The surface we followed on 3-hydroxybutyrate dehydrogenase was a patchwork of helices and loops, with hydrophobic side chains lying among charged ones. Covering it was a nanobody, numbered here sequentially along its chain.

The target sequence: MVKDKVVFVTGAASGIGKQIAESFLKNGAKVMFSDINQEALNNTITELQKKGYDCMSVKCDVTKEEEINHAIDKTVEKYGRLDILINNAGLQHVSMIEDFPTDKFEFMIKIMLTAPFIATKKAFPIMKKQGFGRIINMASINGVIGFAGKAAYNSAKHGLIGLTKVAALEAADSGITVNALCPGYVDTPLVRGQFNDLSKTRNIPLENVLEEVLYPLVPQKRLLDVQEIADYAMFLASDNAKGITGQACLLDGGYTAQ

The starting nanobody: QVQLVESGGGLVQAGGSLRLSCAASGSISRFNEVGWYRQAPGKQRELVAVIFSGGITYYADSVEGRSTISSDNAKNTVYLQLSSLKPEDTAVYYCNANVEDSPILGRFKDYWGQGTQVTVSS

Folding the sequences together gives this model.
């Protein structure tokens, strides 16, 4: 689906971004990994290049427009084109609104909304000249529904779906699609560790914690596998998804259908 | 429960440098974020710098360009390096850890150290 496509991924040194980028490599794509964490990037790239994958890395602080522009320019310099942009960089802070530091709110907007805008702005001339592009904005179920305590994250992810719609309309006749991928709760070491800690703190079996906390929210009564997220991203990036654009593409185990 | 112990404060001449340390009683790799706040006499506590679990860092404008926050997960310690210190940096510096208690229920706990005094003389 993505063989020989050139991919640029933000937030790619760890977590879901890293696993998505690796899944694209395993399917024959050429991937530029970007992240602010240079050491984690170096470790990741060294391992993958030893396995024969066609990948590189570039340090990128997505709060800096010039660094986003530079990272995309490096991608085009190395691989001759940019086919797929994955805006994945993100972070979380949870606090009630009256206690939420304003500058932290603004910082989160920069990373999860302004940065995708800047990357899209940079990518569009390249993709329009090519007559092909795929932009995947990593949003969340928190881009379509609310969650108490997550004012900055929810605002950024809702705004990102708005940006997705506008960008898709502007690029509709250029062979470019723009979509937001909206995952629910994903099985990661961090999330699994948090459930285990909660089981210990409450002195109850893990299954009882899952029944109390996860199952009321998620009809499928499970965490998503990261590979499900990667598979959906690869489908959205493929030629077979040319009719999907401007969408909030949910993958949530039924969470938002309720 | 998480306990945080700050160290490295003291009296410093303007233009000098300090490294503050925040030692945690638990694994900092499980924290959502660890940060430094400061409070000068008669002022509200203000954010100085934060390192998030993914390695993303934030710096307040007042210290950007002259500060570095970093973590050592093996020692469960977060550091704040301050350079080019100014009298305006005089404050009690507090370590804060934000630990997600229940990610699906949106519950977080903030833990605070007792603070370390930094005094910058002109």
């Amino acid at each position: 689906m993505v063989k020989d496509k050139v991919v640029f991924v933000t937030g790619a040194a760890s977590g879901i971004g890293k696993q998505i980028a690796e899944s694209f490599l395993k399917n024959g794509a050429k991937v530029m990994f970007s992240d602010i964490n240079q050491e984690a990037l170096n470790n990741t790239i060294t391992e993958l290049q030893k396995k024969g994958y066609d990948c590189m890395s570039v340090k990128c602080d997505v709060t800096k427009e010039e660094e986003i522009n530079h990272a995309i320019d490096k991608t085009v310099e190395k691989y001759g084109r940019l086919d797929i942009l994955i805006n994945n960089a993100g972070l979380q802070h949870v606090s009630m609104i009256e206690d939420f530091p304003t500058d932290k709110f603004e910082f989160m907007i920069k990373i999860m909304l302004t940065a995708p805008f800047i990357a899209t702005k940079k990518a569009f001339p390249i993709m329009k000249k090519q007559g092909f592009g795929r932009i995947i904005n990593m949003a969340s179920i928190n881009g379509v529904i609310g969650f108490a305590g997550k004012a900055a994250y929810n605002s950024a992810k809702h705004g990102l779906i708005g940006l997705t719609k506008v960008a898709a309309l502007e690029a509709a006749d250029s062979g470019i699609t723009v979509n937001a991928l909206c995952p629910g709760y994903v099985d990661t070491p961090l999330v699994r560790g948090q459930f285990n800690d909660l089981s210990k703190t409450r002195n109850i079996p893990l299954e009882n914690v899952l029944e109390e906390v996860l199952y009321p929210l998620v009809p499928q009564k499970r965490l998503l596998d990261v590979q499900e997220i990667a598979d959906y991203a690869m489908f959205l990036a493929s030629d077979n998804a040319k009719g999907i654009t401007g969408q909030a593409c949910l993958l949530d185990g039924g969470y938002t259908a309720q | 429960q998480v306990q945080l112990v700050e160290s490295g404060g003291g009296l410093v001449q303007a233009g000098g440098s300090l490294r503050l340390s925040c030692a945690a009683s638990g694994s900092i790799s499980r924290f959502n974020e660890v940060g430094w706040y400061r409070q000068a006499p008669g002022k509200q506590r203000e954010l100085v710098a934060v390192i998030f679990s993914g390695g993303i860092t934030y710096y307040a404008d007042s210290v950007e360009g002259r500060s570095t926050i970093s973590s050592d997960n093996a020692k469960n310690t977060v550091y704040l390096q301050l350079s080019s210190l100014k009298p305006e940096d005089t404050a009690v510096y507090y370590c804060n850890a934000n630990v997600e208690d229940s990610p699906i229920l949106g519950r977080f706990k903030d833990y605070w150290g007792q603070g370390t005094q930094v005094t910058v003389s002109s």

All structures and binding changes came from a computer model's assessment of each interface, and none was measured. Each mutant was compared with the best design so far, the parent sequence. Substituted residues always belonged to the binder, and the partners they touched to the target.

We began with E33W/G54Y. Glu33 in CDR1 had hydrogen-bonded to His93 and formed a salt bridge with Lys104, while Gly54 in CDR2 only grazed Asn37. The pair was predicted to reduce affinity sharply. The model could not place this mutant reliably; lost charge pairing or added bulk might have been responsible.

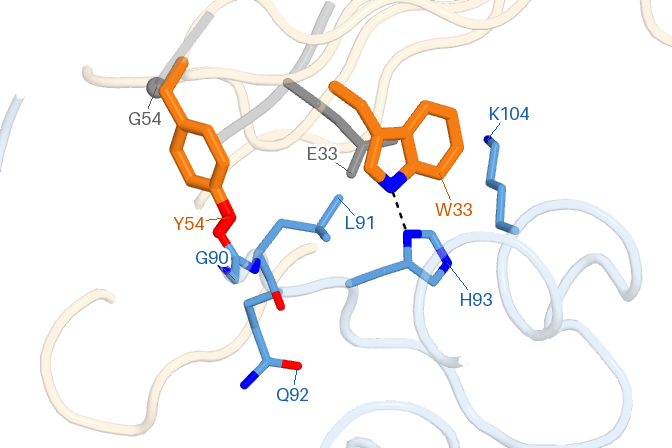
E33W/G54Y near target Leu91, His93 and Lys104, with old side chains gray, new ones orange and target residues blue. Only one of the repeated predictions is pictured each time, with dashes for its possible hydrogen bonds; a bond that most other predictions lack is treated as absent in the text.

In F52M/S102T, Phe52 of CDR2 had rested on Leu91 and Phe107, and Ser102 of CDR3 had brushed Leu198 and Val213. Predicted engagement of the target waned greatly. Methionine kept the same partners and threonine reached Val213, but the binder's Ile56 and Ile104 lost packing, suggesting a poorer fit nearby.

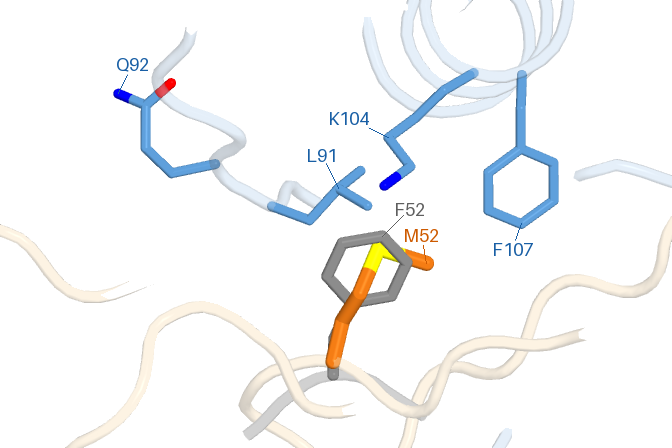
F52M beside target Leu91 and Phe107.

Next came Y58G/I104T. Tyr58 in CDR2 had hydrogen-bonded to Asp103 and leaned on Phe107; Ile104 in CDR3 had nestled among Tyr185, Phe195, Val213, Leu214 and Leu217. Carrying both, the binder was expected to attach about as firmly. Glycine gave up most contact, while threonine retained some packing and hydrogen-bonded to the Val213 backbone. New packing by neighboring CDR3 residues may have compensated.

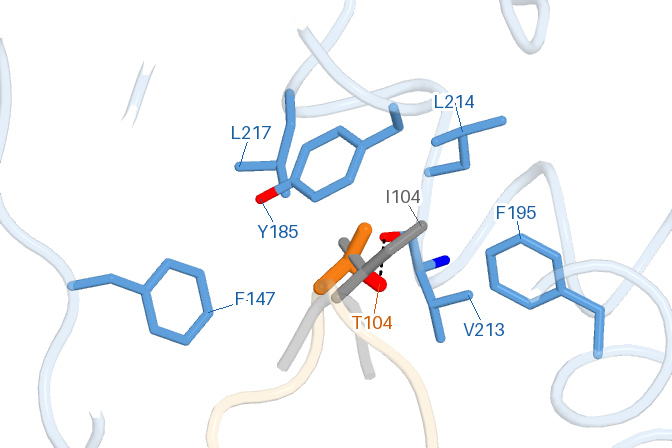
I104T among target Tyr185, Val213 and Leu217.

F108L replaced a CDR3 ring that lay against Val94. Here, modelled binding held. Leucine touched Val94 and Ser95, so aromaticity seemed dispensable. The starting design remained the parent sequence.

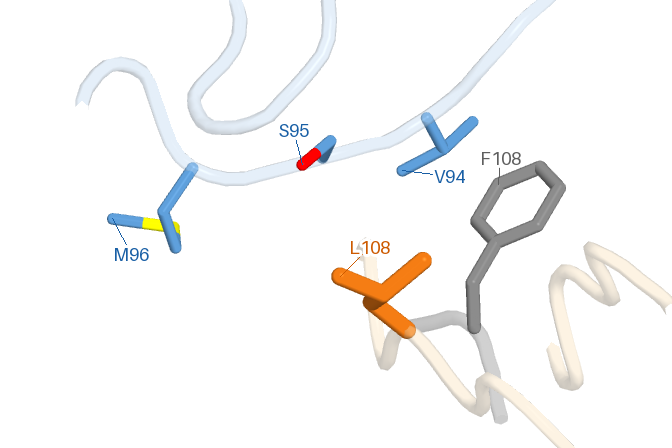
F108L beside target Val94 and Ser95.

D101L/G106D changed two CDR3 residues with only glancing contacts, Asp101 to Leu198 and Gly106 to Val94 and Phe147. This pair in the binder strengthened predicted binding and was carried forward. Leu101 stayed peripheral, but Asp106 settled against Phe147 and Ala148, and the binder's Arg30 and Phe108 gained packing. Fuller coverage probably helped, though neither substitution was tested alone.

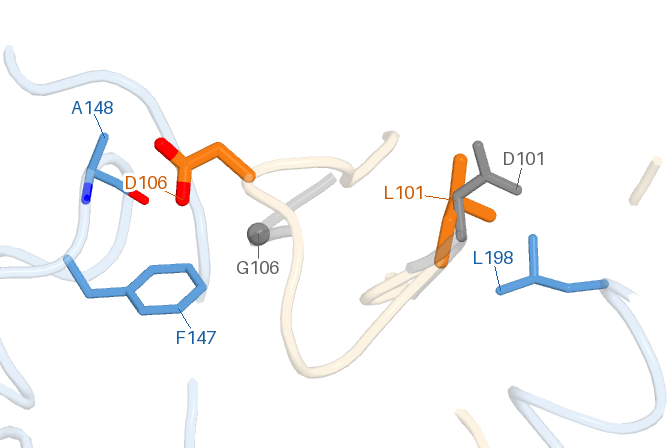
D101L/G106D with target Phe147, Ala148 and Leu198.

P103V removed a CDR3 proline that sat against Val191, Gln194 and Phe195. In our computational screen, it was predicted to strengthen binding, and it joined the parent sequence. Valine packed on Tyr185 and hydrogen-bonded through its backbone to Gln194, while the binder's Asp106 gained a salt bridge to Lys150. Releasing proline's ring, which restricts the backbone and leaves it no amide hydrogen, plausibly let the loop settle better.

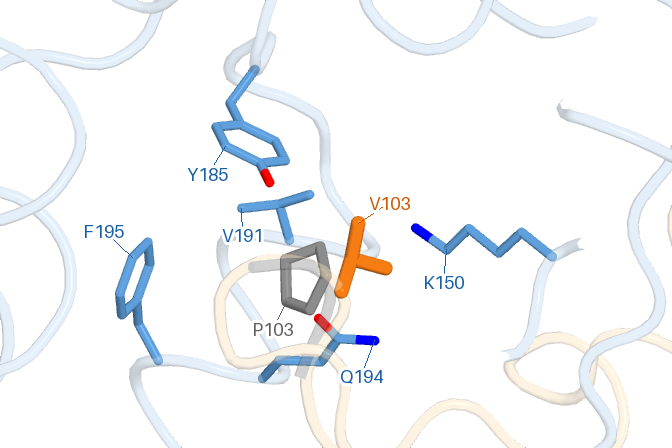
P103V near target Lys150, Tyr185 and Gln194.

Then came N98Y/F108I, both in CDR3. Asn98 had touched His93 and Val94 and hydrogen-bonded to the latter's backbone; Phe108 now covered Val94, Ser95 and Gly149. The substitutions cut predicted affinity severely. Tyr98 kept only His93, Ile108 had no stable partner, and the binder shifted, perhaps because its hold around Val94 was gone.

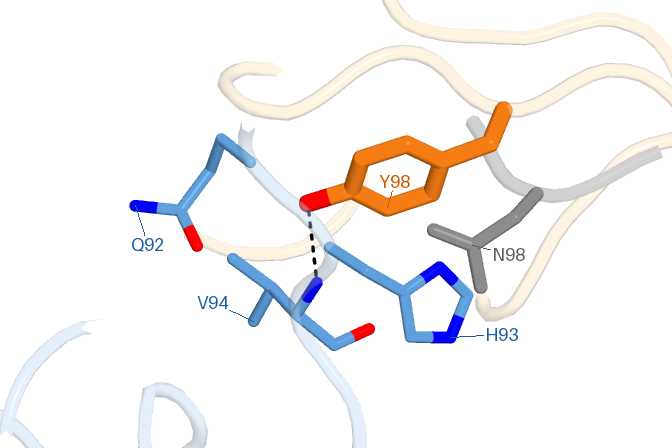
N98Y beside target His93 and Val94.

E33D/F108T shortened the acid facing His93 and Lys104 and removed the ring over Val94. Computed engagement persisted essentially unchanged. Aspartate preserved the hydrogen bond and salt bridge, and threonine still touched Val94, which apparently sufficed even though the binder's Asp106 lost its bridge to Lys150.

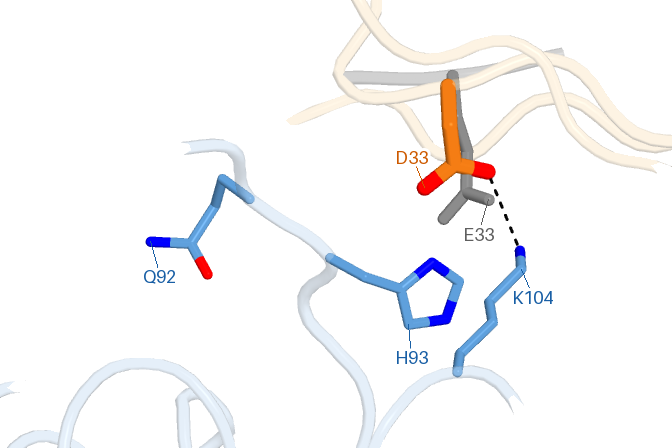
E33D with target His93 and Lys104.

N32V/N98T altered Asn32 in CDR1, which lay on Gln92, and Asn98, the partner of His93 and Val94. With these, the binder was expected to attach far less firmly. Val32 scarcely reached Gln92 and Thr98 made no lasting contact, so these branched side chains seemed ill suited to following that target loop.

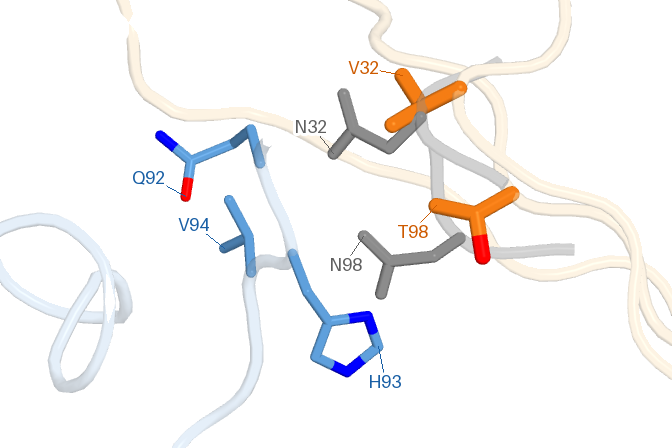
N32V/N98T along target Gln92, His93 and Val94.

S102D put an acid where serine had skimmed Gln194 and Leu198. Modelled binding worsened. Yet aspartate packed on Gln194, and the binder's Arg107 no longer sat near the like-charged target Arg202, so the contacts did not explain the decline.

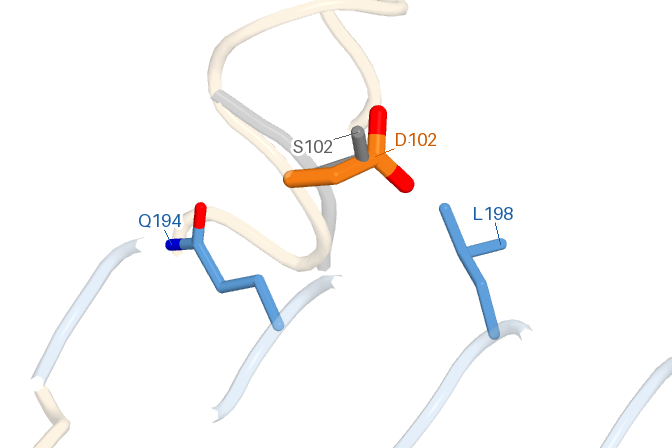
S102D near target Gln194 and Leu198.

F108D exchanged the ring covering Val94, Ser95 and Gly149 for a carboxylate. This change in the binder greatly weakened predicted binding. Asp108 found no steady partner, the pose moved, and the binder's Val103 lost its hydrogen bond to Gln194. A charge probably could not shed its water to lie on this largely nonpolar spot.

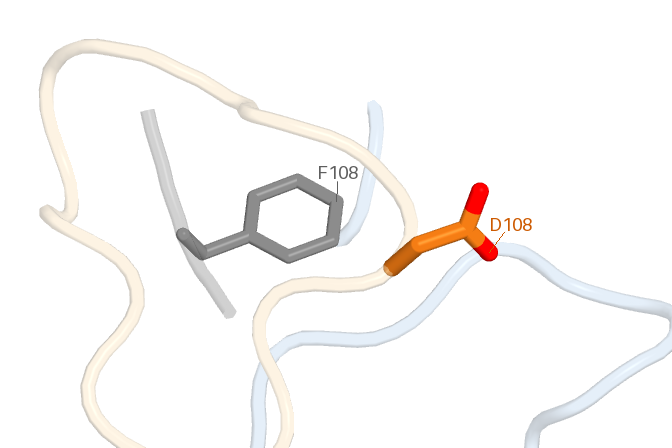
F108D, with the old binder laid onto the new pose and no target residue close enough to draw.

I104V trimmed the side chain lying among Tyr185, Phe195, Val213 and Leu214. Our screen predicted essentially unchanged binding. Valine retained all those partners, suggesting that the extra carbon added little.

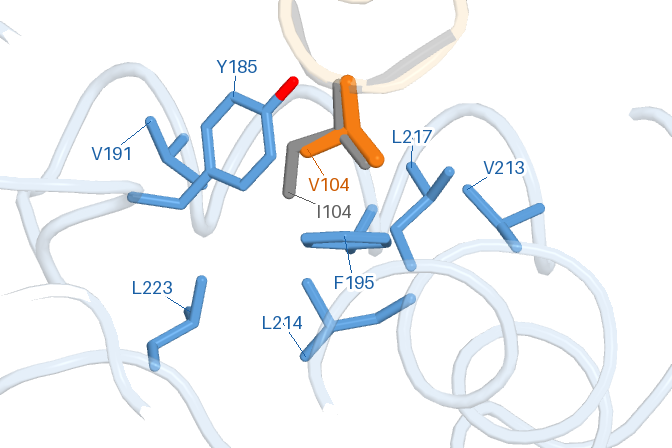
I104V among target Tyr185, Phe195, Val213 and Leu214.

N98R/F108Y revisited the two residues sharing Val94. The pair was predicted to reduce affinity steeply. Arginine kept the bond to the Val94 backbone and added one to His93, while tyrosine touched only Val94. However, the binder's Arg30 and Asn32 lost packing, hinting that the larger side chains displaced CDR1.

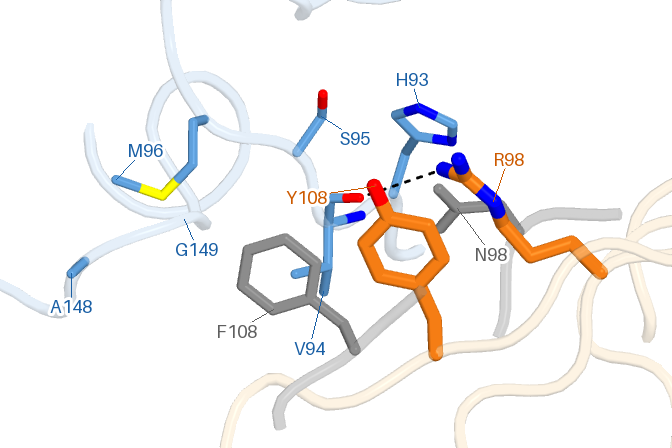
N98R/F108Y near target His93, Val94 and Ser95.

N96E/N98Q paired a change at CDR3's Asn96, which had no regular partner, with a lengthening of Asn98 beside His93 and Val94. Predicted engagement waned. Glu96 only grazed Lys104, and Gln98 kept the Val94 backbone bond but left His93. CDR1 again lost packing, so that bond alone seemed insufficient.

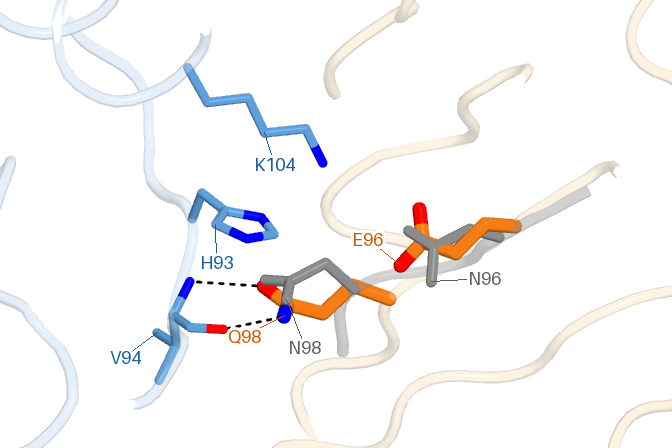
N96E/N98Q near target His93, Val94 and Lys104.

E33D/D106N changed two acids, Glu33 at His93 and Lys104, and Asp106 at Lys150. Carrying this pair, the binder was expected to attach more firmly, and it became the parent sequence. Asp33 kept its polar contacts, Asn106 traded the salt bridge for a hydrogen bond to the Ala148 backbone, and the binder's Tyr37 and Val50 gained packing on target Pro101 and Lys104, respectively. A snugger fit was plausible, but neither substitution could be credited alone.

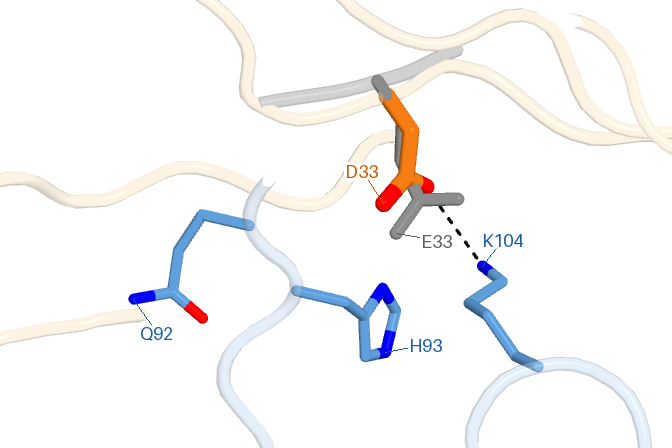
E33D with target Gln92, His93 and Lys104.

Y58Q/N98V replaced Tyr58, on Asp103 and Phe107, and Asn98, on His93 and the Val94 backbone. In the model, binding worsened. Gln58 still touched Phe107 and bonded to the Asp103 backbone, whereas Val98 packed without a hydrogen bond, and the binder's Arg30 lost Leu190 and Gly193. Since an earlier mutant had tolerated losing Tyr58, position 98 was the likelier cause.

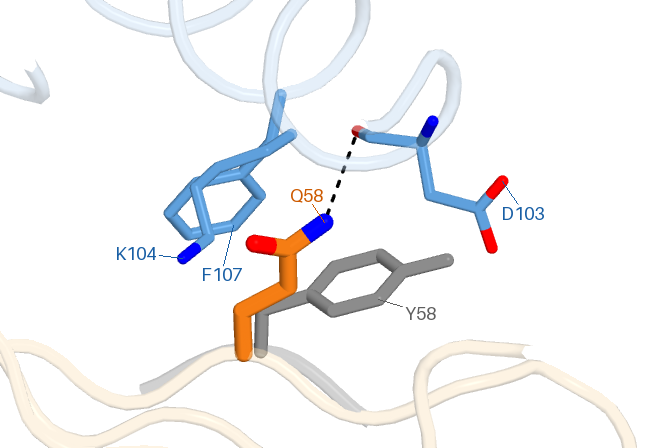
Y58Q beside target Asp103 and Phe107.

The best design overall therefore carried E33D/D101L/P103V/G106N, with a confidently modelled interface and predicted binding far better than at the start.

Its sequence: QVQLVESGGGLVQAGGSLRLSCAASGSISRFNDVGWYRQAPGKQRELVAVIFSGGITYYADSVEGRSTISSDNAKNTVYLQLSSLKPEDTAVYYCNANVELSVILNRFKDYWGQGTQVTVSS

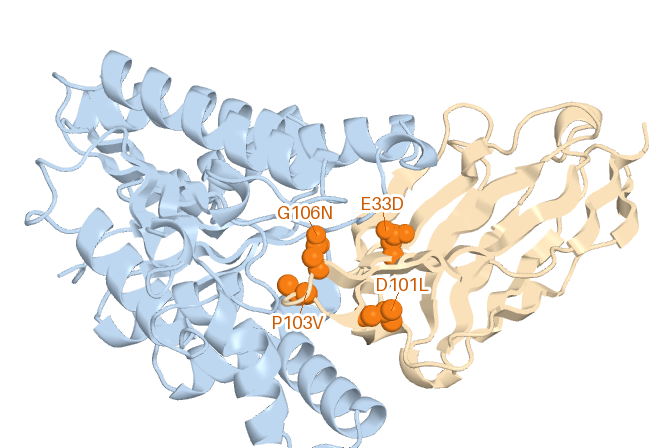
The final complex, with the target pale blue, the binder pale orange and side chains differing from the start as orange spheres.

So what did this target want? The predictions favored an acid at binder position 33, facing target His93 and Lys104, and asparagine at 98, against the Val94 backbone. Every mutant replacing Asn98 fared worse, although each carried a second change. The best design also kept Arg30 paired with target Asp197, Asn32 on target Gln92, and hydrophobic Phe52 and Ile56 over target Leu91 and Phe107.

Further along CDR3, the predictions favored valine over proline at 103 and, in combination with other changes, leucine at 101 and asparagine at 106, reaching the target's Ala148 backbone. Isoleucine or valine served at 104, among target Tyr185, Phe195, Val213 and Leu214, and position 108 did best with an uncharged side chain that stayed on target Val94, such as phenylalanine or leucine. They argued against aspartate at 102 or 108, against bulky aromatics at 33 and 54 together, and against changes that loosened CDR1's packing.